Student: What surface does the binder cover on this target, an immunoglobulin V-set domain-containing protein from Perciformes?

Tutor: At the outset, a leucine-rich helix near the target's N-terminus and the loop after it. All structures and changes in binding here come from calculation, not experiment.

Student: The target sequence is MESKGSMLKLSLCHLLLSFSVSSAGSFVVNVTQSWYHAEENHNISLEWMFPTSTDPSPNALYVSCEMLINQTHSLMFHLYEGVEVPELQDKRFAGRVQWDKDVLREGRLRLHISRLQTNDSGLYWCEVDTSYGKNYKECHLNVTAVKDR

The starting design, a helical minibinder of 94 residues, is SLEERLRRLMRRVARAIFGDEFSEDEVRRLGDRIAEIILEKIRQIRRGEVPPSAERSYRRRVEAFIARALNEFSGEDRDAARELYGTIMRLLDQ

Modelled complex:
Amino acid sequence: MESKGSMLKLSLCHLLLSFSVSSAGSFVVNVTQSWYHAEENHNISLEWMFPTSTDPSPNALYVSCEMLINQTHSLMFHLYEGVEVPELQDKRFAGRVQWDKDVLREGRLRLHISRLQTNDSGLYWCEVDTSYGKNYKECHLNVTAVKDR
Amino acid sequence: SLEERLRRLMRRVARAIFGDEFSEDEVRRLGDRIAEIILEKIRQIRRGEVPPSAERSYRRRVEAFIARALNEFSGEDRDAARELYGTIMRLLDQ
């Protein structure tokens, strides 16, 4: 006996509304490195940074991180109202992506990708949406093969 | 086709959302109408008629809707929401 059906209907209405554009401005998302390099079977940590003046309720935090290769988008990580939604994650990342909740309050989105494969190479970008603004940033990951021994 | 699959999936999802409030005919027509709106937005994106920021925002709206549906649905309805997400993303990526 809940009103959760009302929130779903509202979300559907947002999907049907006219297109909108992101507000540019003082809400800047950065990345610690523009290019990350790793060998296959190793781990890597990707990190995005956004303004920390927000000590907000998690209920206002939305994050969507995707890998783009050859025009194909593979969702790596998603927060909806501060809660991870692993069901949207592309199966290629299943069991291989962890995040640090502790640093998120400091404005750091830190994602750990384990058991890297060469086909994990590509463009990665995250959009961060808070009550103070939203923006995105991309970075590149290059995973090289281990020489056959 | 992917468009036919989207229409079928949207009818199922619309039944899950609205089935207690509307007749089967009304729900089917609503699902078809929603699907056509989504398809037209996808076509506008693919034709280059919107800025890249608008496309990214639209993908975010899809993710938000599907995330909510996955949280609220169970069983076959949850599976349909997952398939709907995949279908929309494939259409966008063509």

What does A64D, in the binder's third helix, do?

Tutor: Predicted binding is reduced. Binder A64 only grazes target S11, and with aspartate the complex cannot be placed reliably. So small a contact leaves the cause unclear.

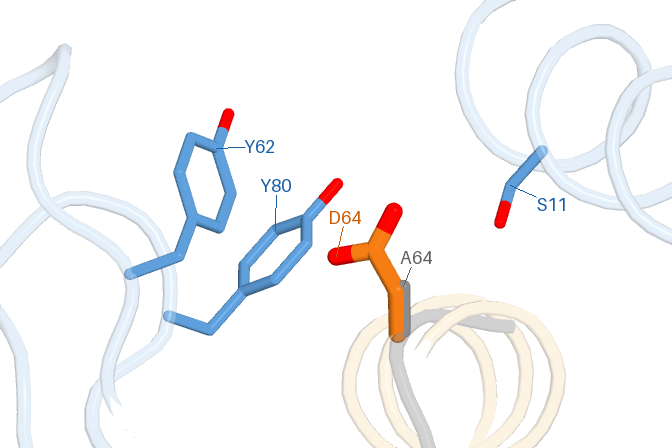
A64D overlaid on the earlier pose, with the old side chain gray, the new one orange, and target S11, Y62 and Y80 blue. Here and below, any dashes link polar atoms that lie close in one sampled model; only those that persist from model to model count as bonds in the text.

Student: And I17A/L70R/F73E?

Tutor: It ranks lower, with no dependable pose. Binder I17 lies against target L8 and K9, and binder F73 against that same leucine, while L70 has no lasting contact. Stripping hydrophobic cover from target L8 may be the cost, but the mutations are not separated.

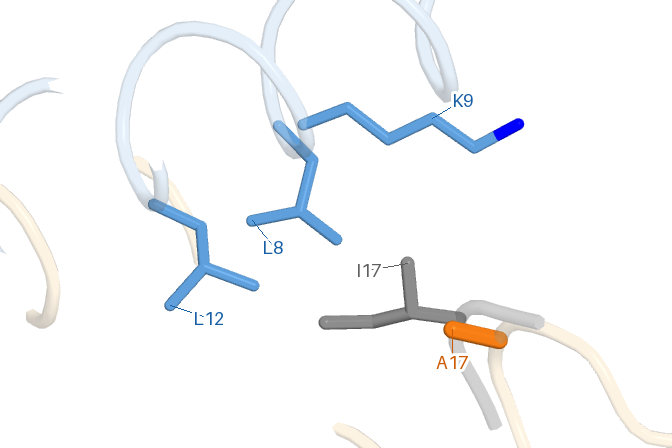
I17A overlaid on the earlier pose, near target L8, K9 and L12.

Student: What about K41Q/S57E/R68Q/S74D?

Tutor: This step is favored by the calculation and becomes the running best. In the second helix, binder K41 hydrogen-bonds to the backbone of target L16; glutamine bonds to both L15 and L16 and still touches F19. Binder Q68 keeps target M7 and L8, E57 brushes target H14, and D74 makes no steady contact. The pose also shifts, bringing binder P51 to target W125 and binder P52 to target E66 and H73. No single mutation can take the credit.

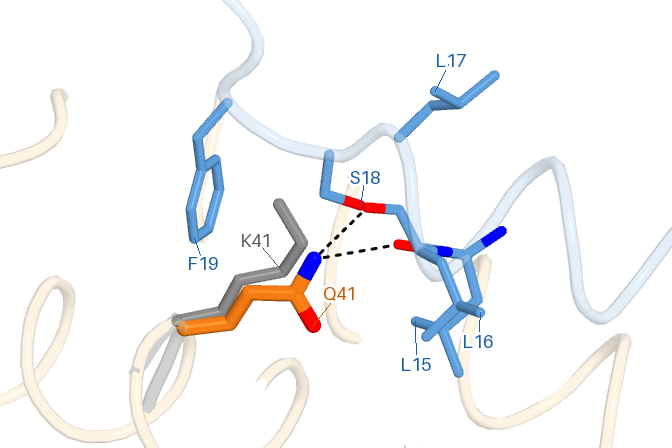
K41Q with target L15, L16 and F19, the old binder overlaid on the new pose.

Student: How does F65A fare?

Tutor: It is predicted to be harmful. From the third helix, the binder's phenylalanine spans target L8, S11, L12 and L15. Alanine presumably leaves that broad patch unfilled, and the pose becomes uncertain.

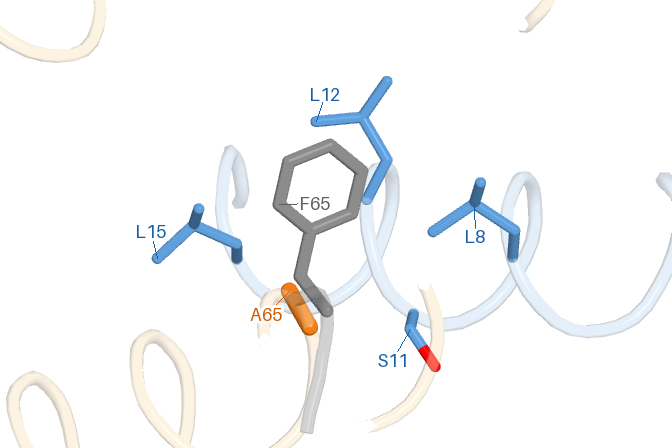
F65A beside target L8, S11, L12 and L15.

Student: And Y58F, on the same helix?

Tutor: The calculation disfavors it, and no trustworthy pose emerges. Binder Y58 rests against target L15, S18 and F19. Only the hydroxyl is removed, which suggests it matters, though these contacts do not show why.

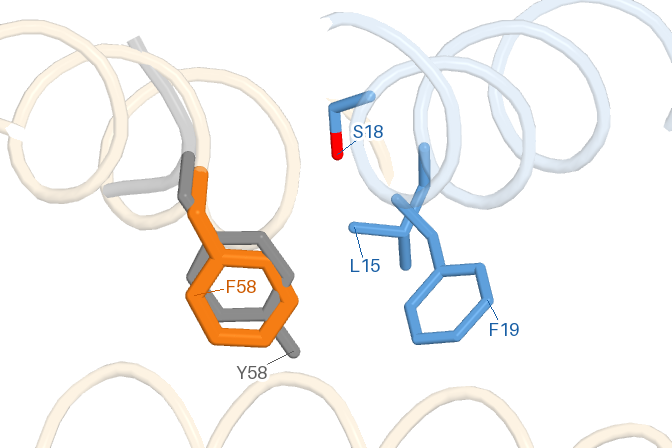
Y58F beside target L15, S18 and F19.

Student: What happens with Q41I/V50L/A54E/L92V?

Tutor: Predicted binding is reduced, and the placement is doubtful. Binder Q41, V50 and A54 surround target F19, while L92 skims target Q71. Isoleucine cannot make glutamine's side-chain hydrogen bonds, and glutamate puts charge by an aromatic ring; either might contribute.

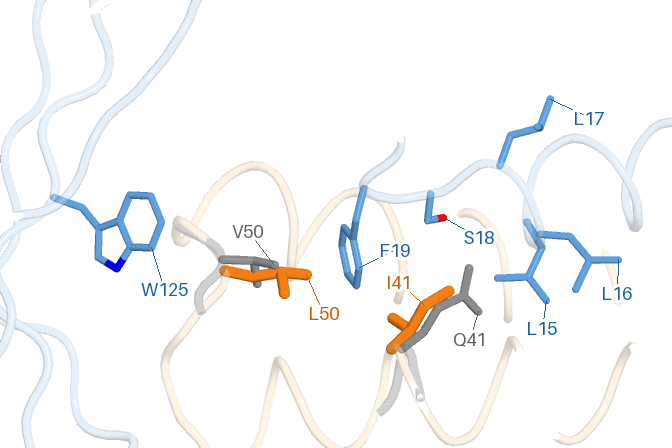
Q41I and V50L overlaid on the earlier pose, near target L15, L16, F19 and W125.

Student: And D79E, in the fourth helix?

Tutor: Predicted binding is essentially unchanged, so it is not carried forward. Neither acid engages the target steadily. Binder E72 loses a hydrogen bond to the backbone of target G5, at no evident cost.

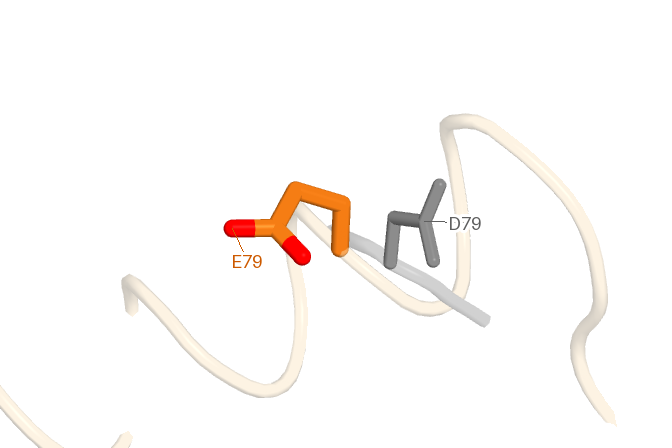
D79E, with no target residue near enough to draw.

Student: What of I17V/I37L/F65V?

Tutor: It ranks far lower and yields no reliable pose. Binder I17 meets target L8 and K9, I37 meets target L16, and F65 covers the leucine patch. All three stay hydrophobic, so size and shape probably count too. That agrees with F65A, although valine's own share is unknown.

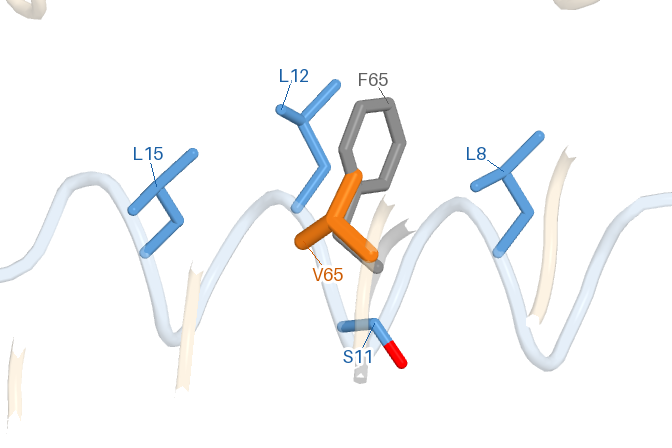
F65V beside target L8, S11, L12 and L15.

Student: How about E4D/E63K/N71K?

Tutor: Predicted binding is improved, making this the running best. None of these positions had a steady contact, and D4 still has none. Binder K63 now forms a salt bridge with target E66, hydrogen-bonds to S64 and touches H78, while binder K71 pairs with target E81. Lysines plausibly suit these acidic neighbors, but the pose shifts too. The binder's P51 and P52 lose contacts, while its R56, E57 and R59 reach target Y136, K134 and H73, respectively.

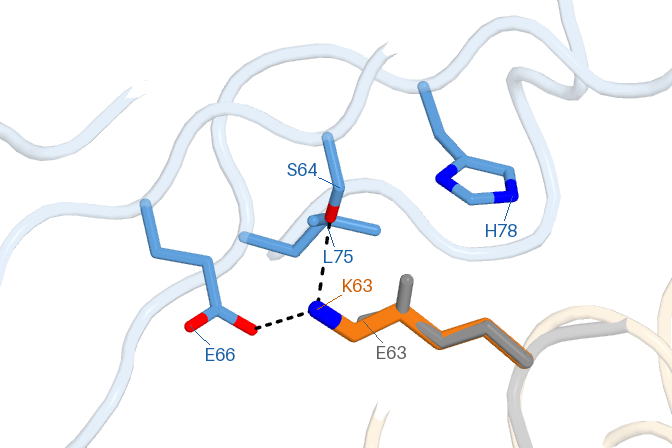
E63K with target S64, E66 and H78, the old binder overlaid on the new pose.

Student: And E21K/R60N/I66L/E72K?

Tutor: This step is strongly disfavored by the calculation, with the pose unresolved. Binder E21 pairs with target K9, and binder R60 with target D129, despite the like charge of K134 nearby. Reversing one charge and removing the other probably sacrifices both salt bridges. Binder I66 and E72, by target L88 and L8, could also play a part.

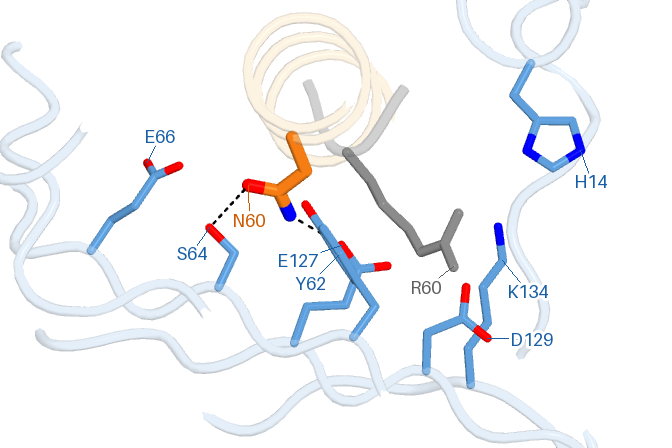
R60N among target Y62, E127, D129 and K134.

Student: What does A64D do on the present running best?

Tutor: It ranks far higher and is carried forward. Binder position 64 now lies against target Y80, as alanine or aspartate. Binder F65 loses a backbone hydrogen bond to target S11, and binder A67 leaves target V85, neither of which explains the gain. Since the same mutation ranked lower in the starting design, its effect seems to depend on the shifted pose or the intervening mutations.

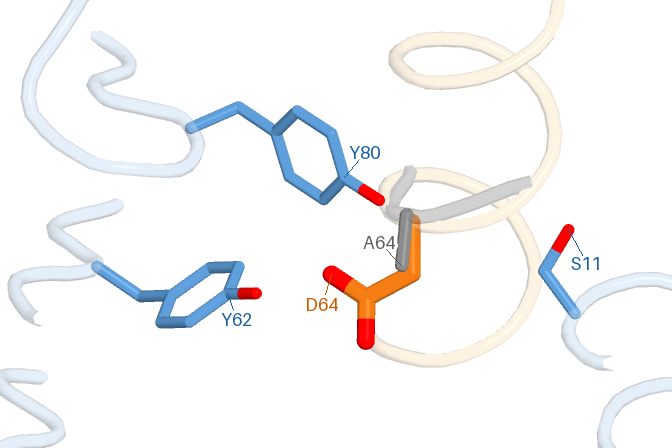
A64D with target S11, Y62 and Y80.

Student: And Q41M?

Tutor: Predicted binding is sharply reduced. Binder Q41 now hydrogen-bonds to the backbone of target L15 and L17 and touches F19; methionine holds none of these. Binder I38, Q44 and R61 lose contacts too, though A54 and F65 gain some. The amide likely anchors this stretch of target backbone, which a nonpolar side chain cannot do.

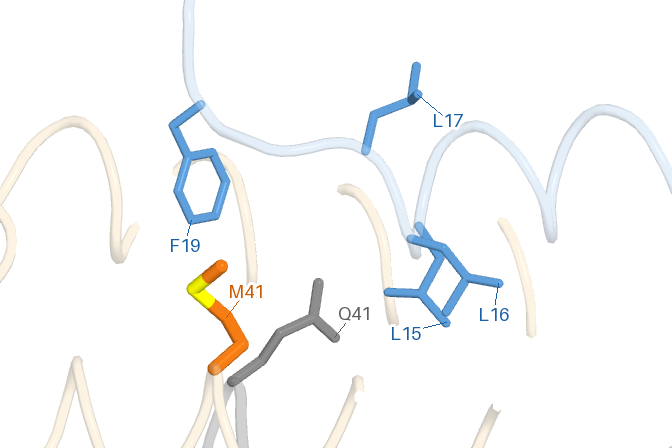
Q41M beside target L15, L16, L17 and F19.

Student: What about E21R/Q41R/S53L/L70F?

Tutor: The combination is predicted to be very harmful. Binder R41 still bonds to the target backbone, at L16 and L17. Binder L53 settles against target V21 and Y136, and F70 adds target V85. However, binder R21 loses the salt bridge to target K9, and binder I38, A69 and R78 lose their partners, target L16, L8 and E87. The charge reversal is a suspect, as with E21K, but neither is isolated.

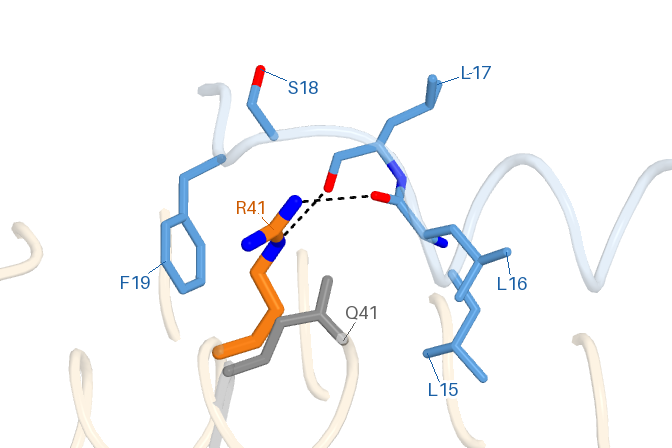
Q41R beside target L15, L16, L17 and F19.

Student: And G31A, in the second helix?

Tutor: It is predicted to be harmless but no help, so the running best stays. Alanine generally suits helices better than glycine, yet neither has a lasting target contact here.

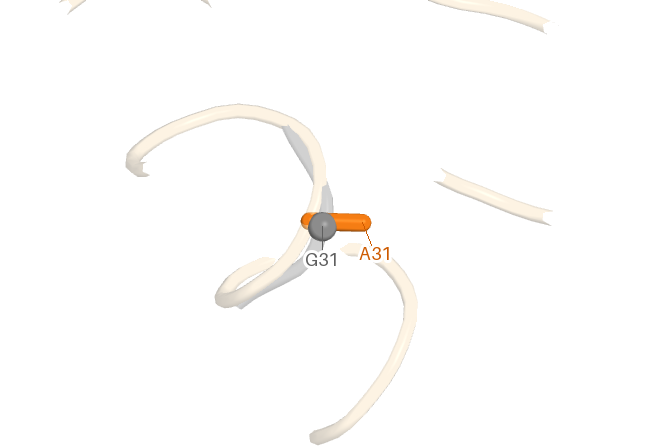
G31A, with no target residue in drawing range.

Student: How does E57T come out?

Tutor: It ranks much lower. Binder E57 forms a salt bridge with target K134, which the short, neutral threonine only grazes. Binder R61 also loses a hydrogen bond to the backbone of target L17, while binder A67 regains target V85. The missing charge pair is the likeliest cause.

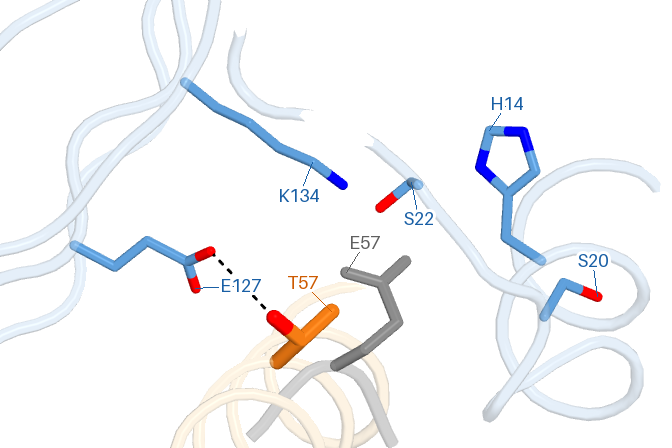
E57T near target H14, E127 and K134.

Student: And G86F?

Tutor: It is predicted to be helpful and joins the running best. Glycine, in the binder's fourth helix, has no steady target contact, whereas phenylalanine reaches target L88. The ring probably adds hydrophobic cover at the edge of the interface.

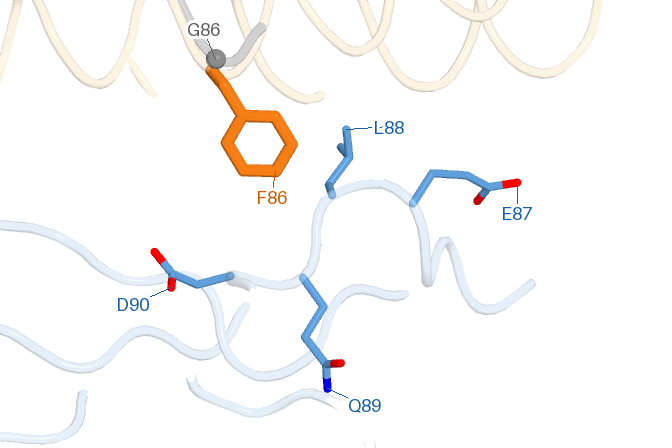
G86F near target E87, L88 and Q89.

Student: Which design is best overall?

Tutor: The one carrying E4D/K41Q/S57E/E63K/A64D/R68Q/N71K/S74D/G86F. It ranks far higher than the start, and its interface is modelled with confidence.

Its sequence is SLEDRLRRLMRRVARAIFGDEFSEDEVRRLGDRIAEIILEQIRQIRRGEVPPSAEREYRRRVKDFIAQALKEFDGEDRDAARELYFTIMRLLDQ

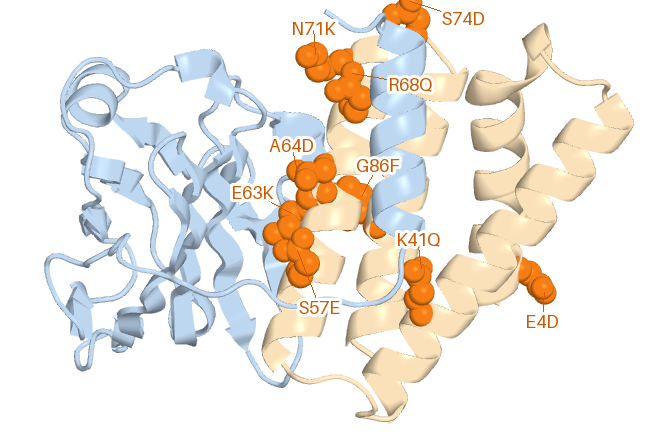
The final complex, with the target pale blue, the binder pale orange, and side chains that differ from the start as orange spheres.

Student: So what does this target want from a binder?

Tutor: The predictions favor well-fitted hydrophobic cover for the target's L8, L12, L15, L16 and F19. The binder supplies it with a large ring at F65 and tyrosine at 58, supported by I17, F18, I34 and I37. Binder position 41 needs a polar group for the target backbone, and glutamine is the best supported choice.

Around that core, the predictions favor complementary charges: binder E57 opposite target K134 and, on evidence from combined mutations, binder E21, R60, K63 and K71 opposite target K9, D129, E66 and E81. They also favor binder F86 against target L88, and binder D64 in the later setting beside target Y80.

They argue against shrinking binder F65, removing the hydroxyl of Y58, making position 41 nonpolar, or breaking those charge pairs. Conservative changes at binder positions 31 and 79, away from the target, are expected to make little difference.